# Design review of an antibody Fv against Tetrasphaera arsenate reductase

The target is arsenate reductase from Tetrasphaera, or possibly one domain of it. The site centres on a helix, with neighbouring strands and loops completing the surface.

Target sequence: MSETTILHNPRCSTSRAALEKADALGSDVAIRDYLKEPLTEQELRHLVAILQDPVEDLVRRDPHFLELGLDVEHVDDAESVIATLLAHPKLLQRPILIRDGVAIIGRPKERVAAFLKGDVHAE

Starting Fv: VH: QVQLVQSGAEVKKPGASVKVSCKGSGYTFTDYFMHWVRQAPGQRLEWIGEINPRNLYTYYNQKFKGRVTLTVDISASTAYMELSSLRSEDTAVYYCARAVPPGDYPRDMGVWGQGTLVTVSS VL: DVVMTQSPLSLPVTPGEPASISCRSSQSLKKLFGLKLLNWYLQKPGQSPQLLIYGISNRASGVPDRFSGSGSGTDFTLKISRVEAEDVGVYYCMQGFYDEPTFGQGTKVEIK

Backbone model:
């Protein structure tokens, strides 16, 4: 049975909800606290290669993003997203679920259950 | 039955371009990465690049960046590799290879085309 | 670039005997999200390559159980427990961890 990796932020309620759903379903998961162990360039490149969502959605557009002076129009392709997230791990959208060469953003929460059951729908 | 069928052999002059096609059948084309790999006479396999037909992500071996372009025609279930500014050392058999499902990394190249010989000579 | 070095480069074998091929990487191969990205391919005479082993030790579909893979870090091994005539060809290891996959030189297995 394939293991699902969940890129997780313990302080994010949506990210915690993904873990609760995985536990309820008895899914085989590996948890990556990406703030304690940031993604490497190779890991980020793999993620953007297999993501079913638009790559620009990996970057959170929150107050931290604005404080850094980042421009939305310049963080919209794979290379710019990789560079941004390599420099600023806190901007990673979460949770991210990865299994079998497919990745999704676990938002809205309903996508998590479908993904864990083997359904790989993309928006 | 999953198959990858490539276009026929090509003979080119230095400085020209070549575009090799790879038609996939027996599977959902957008679900799997397509890779291109070449083998010069008597040499090891050499990875050229990859394309994800679903999101059009491409990544190229730095050796070929600037000379290679990978594209797909989803409606025809066909991948293309175009290599420009050809040199004699580009003479090789060029393969397309599809990733295998499920549970596998998209670089597990489990289904291969028959190969396309490209000869570059003056 | 990560350099993959195979040993031996030529391996004459007697049918029914075991065979072993070594593959060494110039850098330690790390997991990528739990994936072990070390593969073995066989290219039989006049044929396209075929996947034998993925993730260090998993046999691809249809590959007989006489083939096994093992290893970690920088050192990896493909074993054939009892070589058959159909096993002749060139065996390649490949790493898929770093930005570009790289292949070993190949090991030519032939019946003596």
């Amino acid at each position: 049975m394939s293991e699902t990796t969940i890129l997780h932020n313990p302080r994010c309620s949506t990210s915690r909800a993904a873990l609760e759903k995985a536990d309820a379903l008895g899914s085989d998961v590996a948890i990556r606290d990406y703030l304690k162990e940031p993604l490497t360039e190779q890991e980020l490149r793999h993620l953007v290669a297999i993501l079913q969502d638009p790559v620009e959605d990996l970057v959170r557009r929150d107050p931290h993003f604005l404080e850094l002076g980042l421009d939305v129009e310049h963080v919209d392709d794979a290379e710019s997203v990789i560079a941004t997230l390599l420099a600023h791990p806190k901007l990673l959208q979460r949770p991210i679920l990865i299994r079998d060469g497919v990745a999704i953003i676990g938002r809205p929460k309903e996508r998590v259950a479908a993904f864990l059951k083997g359904d790989v729908h993309a928006e | 039955q999953v198959q990858l069928v490539q276009s026929g052999a090509e003979v080119k002059k230095p400085g020209a371009s070549v575009k090799v096609s790879c038609k996939g059948s027996g599977y959902t084309f957008t679900d799997y990465f397509m890779h291109w790999v070449r083998q010069a006479p008597g040499q090891r396999l050499e990875w050229i690049g990859e394309i994800n037909p679903r999101n059009l992500y491409t990544y190229y071996n730095q050796k070929f960046k600037g000379r290679v372009t990978l594209t797909v025609d989803i409606s025809a279930s066909t991948a293309y590799m175009e290599l420009s500014s050809l040199r004699s050392e580009d003479t090789a058999v060029y393969y397309c290879a599809r990733a295998v499902p499920p549970g596998d990394y998209p670089r597990d190249m489990g289904v291969w085309g028959q190969g396309t010989l490209v000869t570059v000579s003056s | 670039d990560v350099v993959m070095t195979q040993s031996p480069l030529s391996l004459p074998v007697t049918p029914g005997e075991p065979a072993s091929i070594s593959c060494r990487s110039s850098q330690s191969l790390k997991k990528l999200f739990g994936l072990k990205l070390l593969n073995w391919y066989l290219q039989k005479p006049g044929q396209s390559p075929q996947l034998l082993i993925y993730g260090i030790s998993n046999r691809a579909s249809g590959v007989p159980d006489r083939f096994s893979g093992s290893g970690s870090g920088t050192d990896f091994t493909l074993k054939i427990s009892r070589v058959e005539a159909e096993d002749v060809g060139v065996y390649y290891c490949m790493q898929g961890f770093y930005d570009e996959p790289t292949f070993g030189q190949g090991t030519k297995v032939e019946i003596k």

Every structure and binding outcome here comes from computational prediction, and none is measured. Numbering runs sequentially along each chain, with no antibody scheme, and binder residues are labelled heavy or light.

In the starting model, light Leu32 and Phe33 lie against target Glu43 and His46. Heavy Phe33 covers target Ala49 and Ile50, while heavy Asn52 and Asn55 hydrogen-bond to the target backbone near the end of the helix.

## Glutamate in place of light Lys31

This mutant is predicted to be a better binder than the starting design and becomes the current lead. Neither side chain holds a lasting contact with the target from this CDR-L1 position, so direct contacts do not explain the gain.

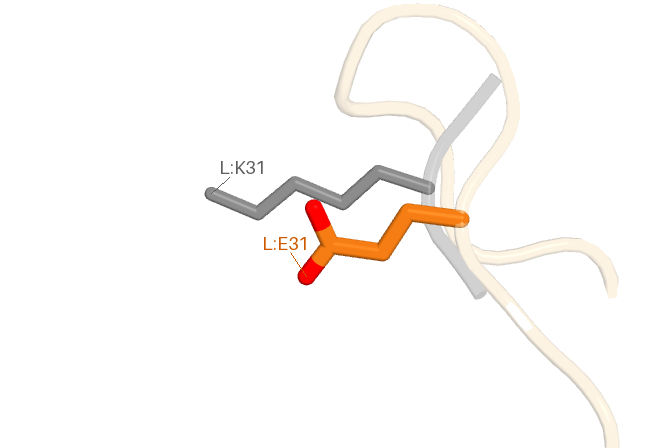
Glutamate (orange) in place of light Lys31 (gray), with no target residue (blue in other close-ups) near enough to draw. Here and below, any dashes link polar atoms that lie close in one sampled model; only those that persist from model to model count as bonds in the text.

## Histidine in place of light Tyr98

This mutation would probably compromise binding, according to the prediction, so the tyrosine stays. From CDR-L3 it grazes target Gln42, whereas histidine has no consistent partner. So faint a contact offers only a weak explanation.

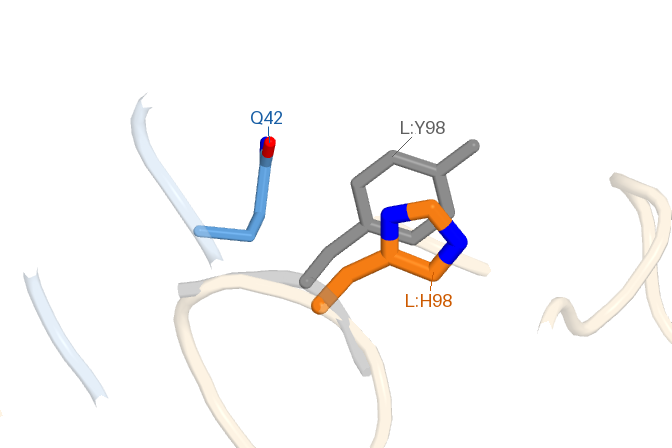
Histidine in place of light Tyr98, with target Gln42.

## Histidine in place of heavy Asp104

With histidine here, the modelled binder appears to match the current lead, which is kept. The CDR-H3 aspartate sits near the like charge of target Asp100, while histidine brushes target Asp100 and Gly101. Relieving that repulsion seems to count for little.

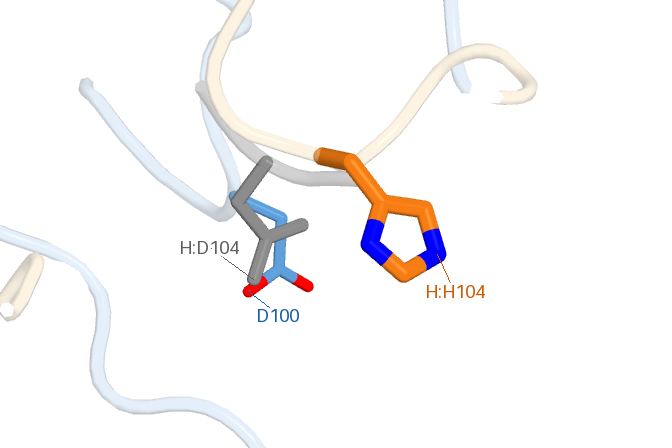
Histidine in place of heavy Asp104 near target Asp100, with the old binder laid onto the new pose.

## Arginine in place of light Phe33

The arginine mutant is predicted to be a far worse binder than the current lead and is dropped. The CDR-L1 phenylalanine nestles among target Leu39, Glu43, His46 and Ile98, but with arginine the complex cannot be placed reliably. A charged group probably suits this partly hydrophobic patch poorly.

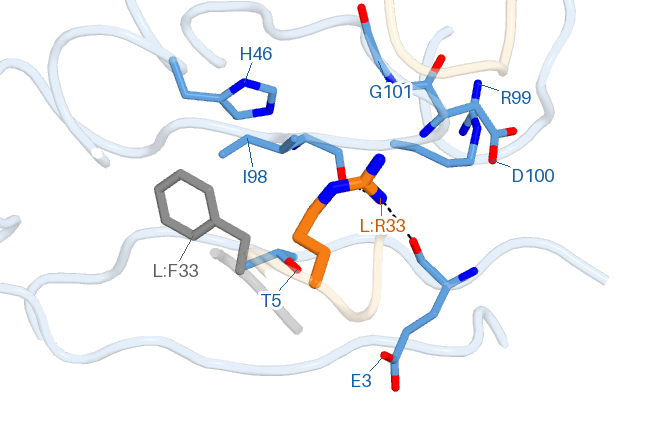
Arginine in place of light Phe33, with target residues including Thr5, His46, Ile98 and Asp100.

## Isoleucine, lysine and proline in place of light Leu32, Leu35 and Glu100

Together these mutations are expected to improve binding, and the mutant becomes the current lead. Light Ile32 rests on target Gln42, Glu43 and His46, as leucine does. Light Lys35 gives up a marginal contact with target His46, and light position 100 stays clear of the target either way.

Elsewhere, heavy Pro102 settles against target Asp100, and light Phe33 gains a backbone hydrogen bond to target Glu43. The loops may be seated better, but no single mutation can take the credit.

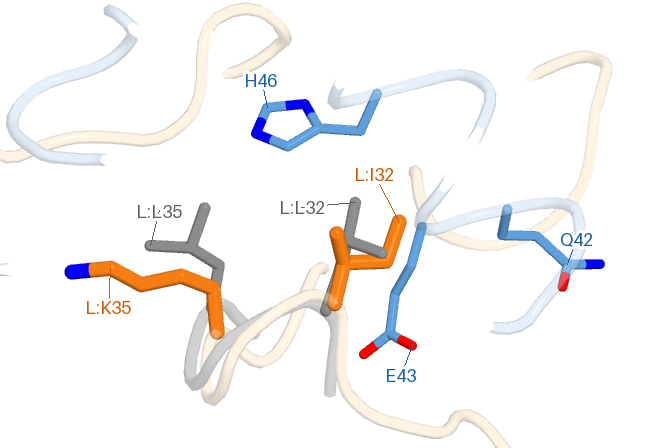
Isoleucine and lysine in place of light Leu32 and Leu35, with target Gln42, Glu43 and His46.

## Lysine in place of light Glu31

With lysine restored, the modelled binder falls far short of the current lead, so glutamate stays. Both side chains only skim target Glu43, but heavy Pro102 loses its contact with target Asp100. Simple charge pairing with target Glu43 would favor lysine, so the preference for glutamate may be indirect, perhaps acting through loop shape.

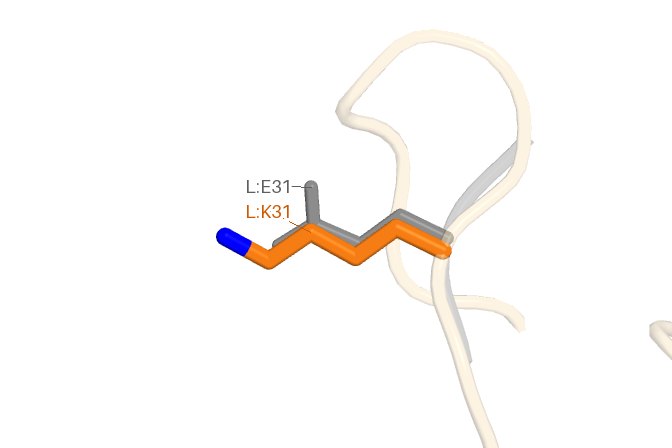
Lysine in place of light Glu31, with no target residue near enough to draw.

## Glycine and aspartate in place of heavy Pro102 and Gly103, methionine in place of light Phe97

This mutant is computed to be a far worse binder than the current lead and is set aside. Close contact fades to a graze both between heavy position 102 and target Asp100 and between light position 97 and target Gln42. Heavy Asp103 brushes target Asp100 and Gly101. A looser CDR-H3 and an acid near another acid could both contribute, though the effects cannot be separated.

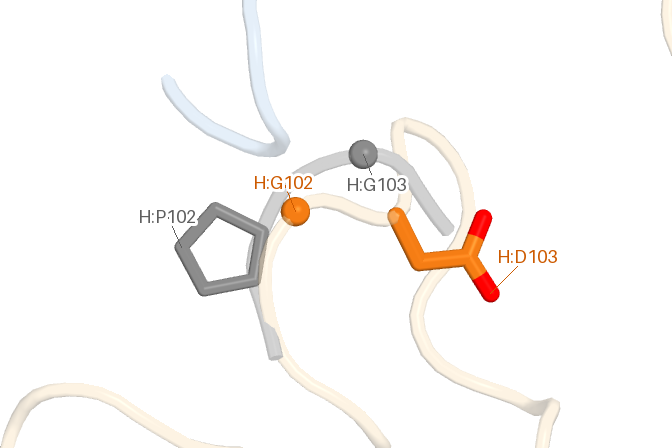
Glycine and aspartate in place of heavy Pro102 and Gly103, with the old binder laid onto the new pose and no target residue near enough to draw.

## Glutamine in place of light Asp99

This mutation would probably leave predicted binding about the same, and it is not carried forward. In the current lead, the CDR-L3 aspartate forms a salt bridge with target Arg45. Glutamine lies against the same arginine, suggesting that a neutral contact can stand in for the charge pair.

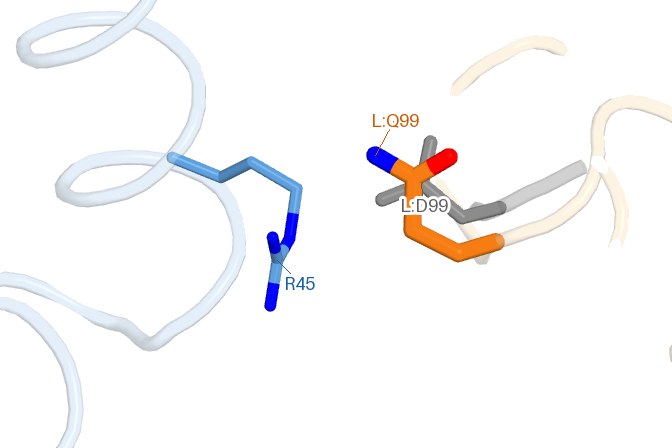
Glutamine in place of light Asp99, with target Arg45.

## Methionine in place of light Phe33

With methionine here, the binder is predicted to underperform the current lead by a wide margin, so phenylalanine stays. Methionine keeps the backbone hydrogen bond and the contacts with target Leu39, Glu43 and Ile98, but loses target Leu7 and His46. Hydrophobicity alone seems insufficient without the breadth of the ring.

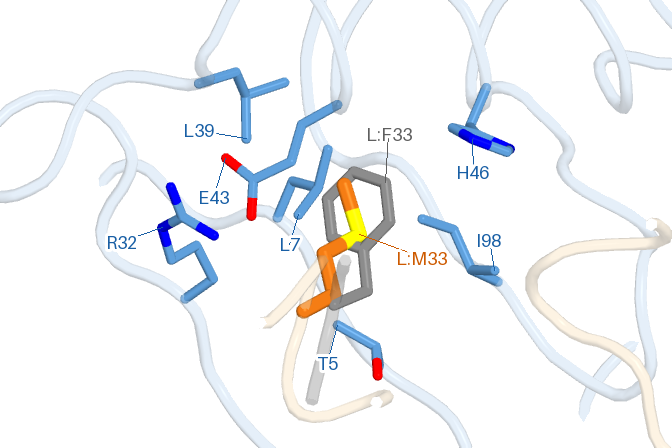
Methionine in place of light Phe33, with target residues including Leu7, Leu39, Glu43, His46 and Ile98.

## Glycine and glutamate in place of heavy Tyr59 and Gly103, tyrosine in place of light Phe33

This mutant is modelled as a far worse binder than the current lead and is dropped. Heavy Gly59 cannot reach target Arg45 as the tyrosine does, and heavy Glu103 brings an acid to the fringe of target Asp100. Light Tyr33 hydrogen-bonds to the backbone of target Glu43 but loses target Leu39, while heavy Pro106 comes off target His46. The added hydroxyl may disturb the fit, although any of the mutations could be responsible.

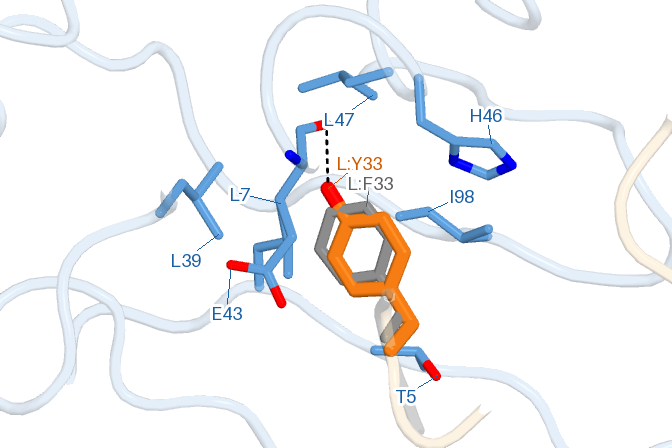
Tyrosine in place of light Phe33, with target residues including Leu7, Leu39, Glu43, His46 and Ile98.

## Lysine and asparagine in place of heavy Tyr59 and Gly103, tyrosine in place of light Phe97

Binding is expected to be essentially untouched by these mutations, and the current lead stands. Heavy Lys59 puts a like charge beside target Arg45 where a ring otherwise rests. The salt bridge from light Asp99 disappears, as does the contact of heavy Pro102 with target Asp100. Light Tyr97 adds a hydrogen bond to target Gln42, which may compensate, while heavy Asn103 stays peripheral.

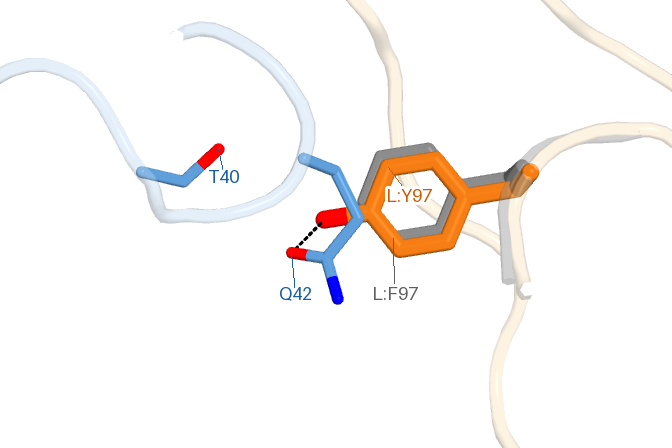
Tyrosine in place of light Phe97, with target Thr40 and Gln42.

## Lysine in place of heavy Asn52

With this mutation, the modelled binder appears to underperform the current lead, so asparagine stays. Its hydrogen bond to the backbone of target Ala49 gives way to glancing contacts with target Ala49, Ile50 and Gly101. Heavy Arg54, Asn55 and Pro102 also lose their respective holds on target Gln52, Leu51 and Asp100. The longer side chain probably unseats CDR-H2 from the helix end.

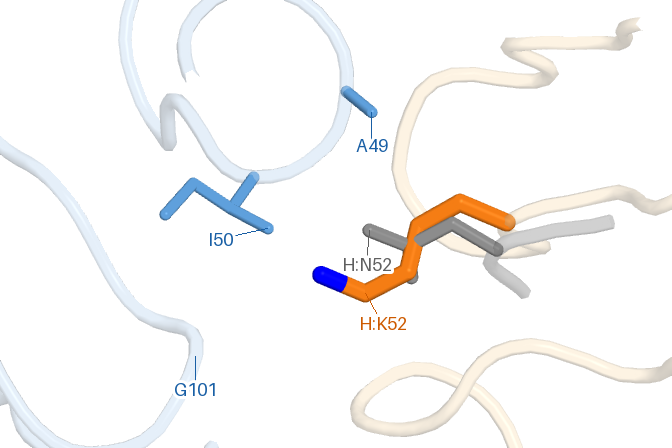
Lysine in place of heavy Asn52, with target Ala49, Ile50 and Gly101.

## Methionine in place of heavy Tyr105

The methionine mutant is predicted to be a better binder than the current lead and replaces it. Both CDR-H3 side chains lean on target His46, so the contacts leave the gain unexplained. A flexible chain may simply fit the histidine more comfortably.

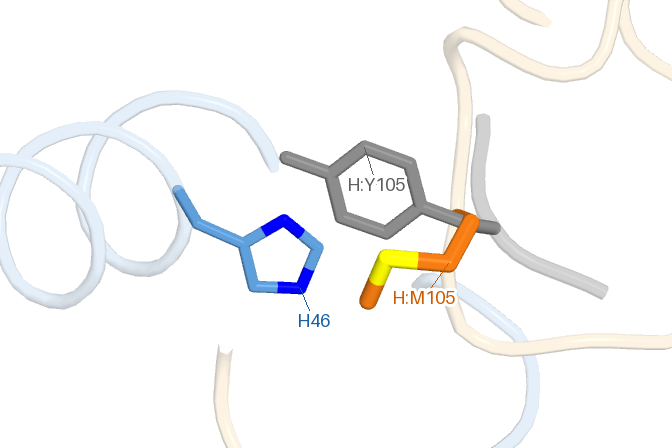
Methionine in place of heavy Tyr105, with target His46.

## Aspartate in place of light Phe33

This mutation is expected to compromise binding severely and is not kept. Phenylalanine spans target Leu7, Leu39, Glu43, His46 and Ile98, whereas aspartate yields no dependable bound structure. A short acid presumably cannot cover the hydrophobic residues and may repel target Glu43.

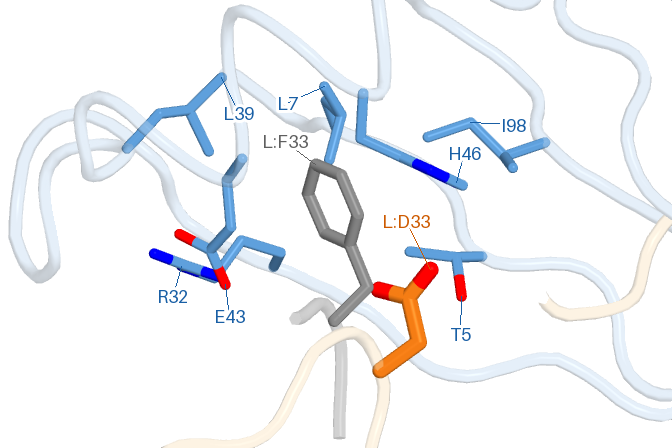
Aspartate in place of light Phe33, laid onto the earlier design's pose, with target residues including Leu7, Leu39, Glu43, His46 and Ile98.

## Lysine in place of heavy Gly103

With lysine here, the binder is predicted to match the current lead, which is retained. Glycine skims target Asp100 and Gly101, and lysine only the former. Heavy Pro102 gains a hydrogen bond with target Gly101, backbone to backbone, without evident benefit.

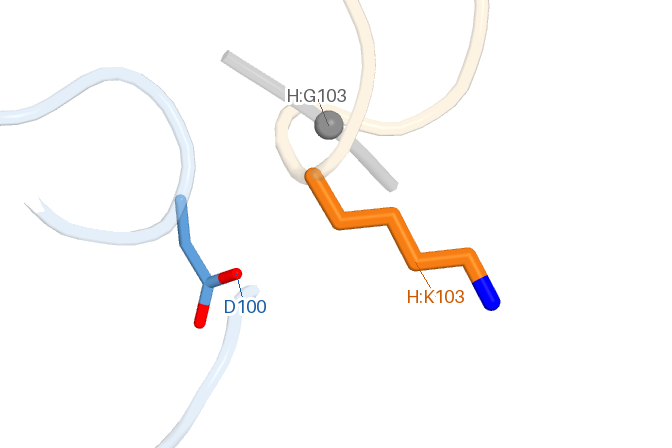
Lysine in place of heavy Gly103, with target Asp100.

## Threonine in place of light Phe97

The threonine mutant is computed to be about as good a binder as the current lead and is not adopted. Threonine hardly reaches target Gln42, on which the phenylalanine rests, but light Tyr98 takes up that contact and may offset the loss.

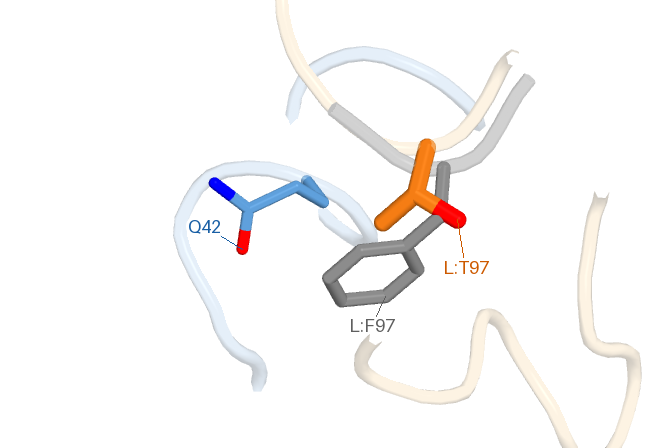
Threonine in place of light Phe97, with target Gln42.

## The preferred design and what the target wants

The best design carries light Glu31, Ile32, Lys35 and Pro100 with heavy Met105. It is predicted to bind far better than the start, and its interface is modelled with confidence.

Final Fv: VH: QVQLVQSGAEVKKPGASVKVSCKGSGYTFTDYFMHWVRQAPGQRLEWIGEINPRNLYTYYNQKFKGRVTLTVDISASTAYMELSSLRSEDTAVYYCARAVPPGDMPRDMGVWGQGTLVTVSS VL: DVVMTQSPLSLPVTPGEPASISCRSSQSLKEIFGKKLLNWYLQKPGQSPQLLIYGISNRASGVPDRFSGSGSGTDFTLKISRVEAEDVGVYYCMQGFYDPPTFGQGTKVEIK

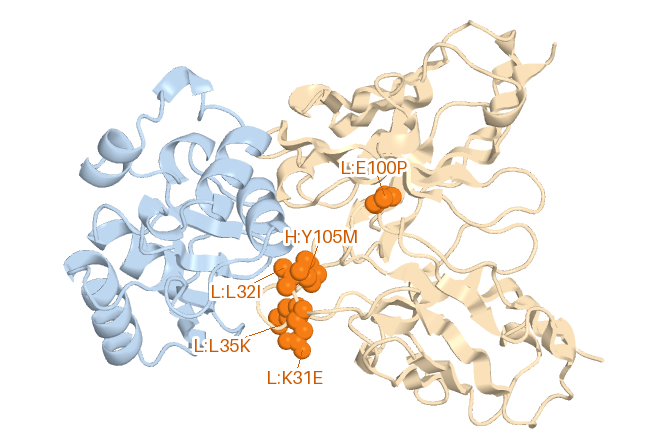
The final complex, with the target pale blue, the binder pale orange and side chains that differ from the start as orange spheres.

The predictions most clearly favor phenylalanine at light position 33, covering the target patch around Leu7, Leu39 and Ile98. They also favor nonpolar side chains around target His46, supplied by light Ile32 and heavy Met105 and Pro106. At the helix end, heavy Phe33 and Tyr57 lay rings against target Ala49, while the short amides of heavy Asn52 and Asn55 bond to the target backbone. Glutamate is preferred to lysine at light position 31 despite making little contact.

There appears to be latitude at light positions 97 and 99 and heavy positions 103 and 104. The predictions argue against a charged residue or methionine at light position 33, and against lysine at heavy position 52. Tyrosine at light position 33, glycine at heavy position 59 or 102, and acids at heavy position 103 also merit caution, though that evidence comes only from combined mutations.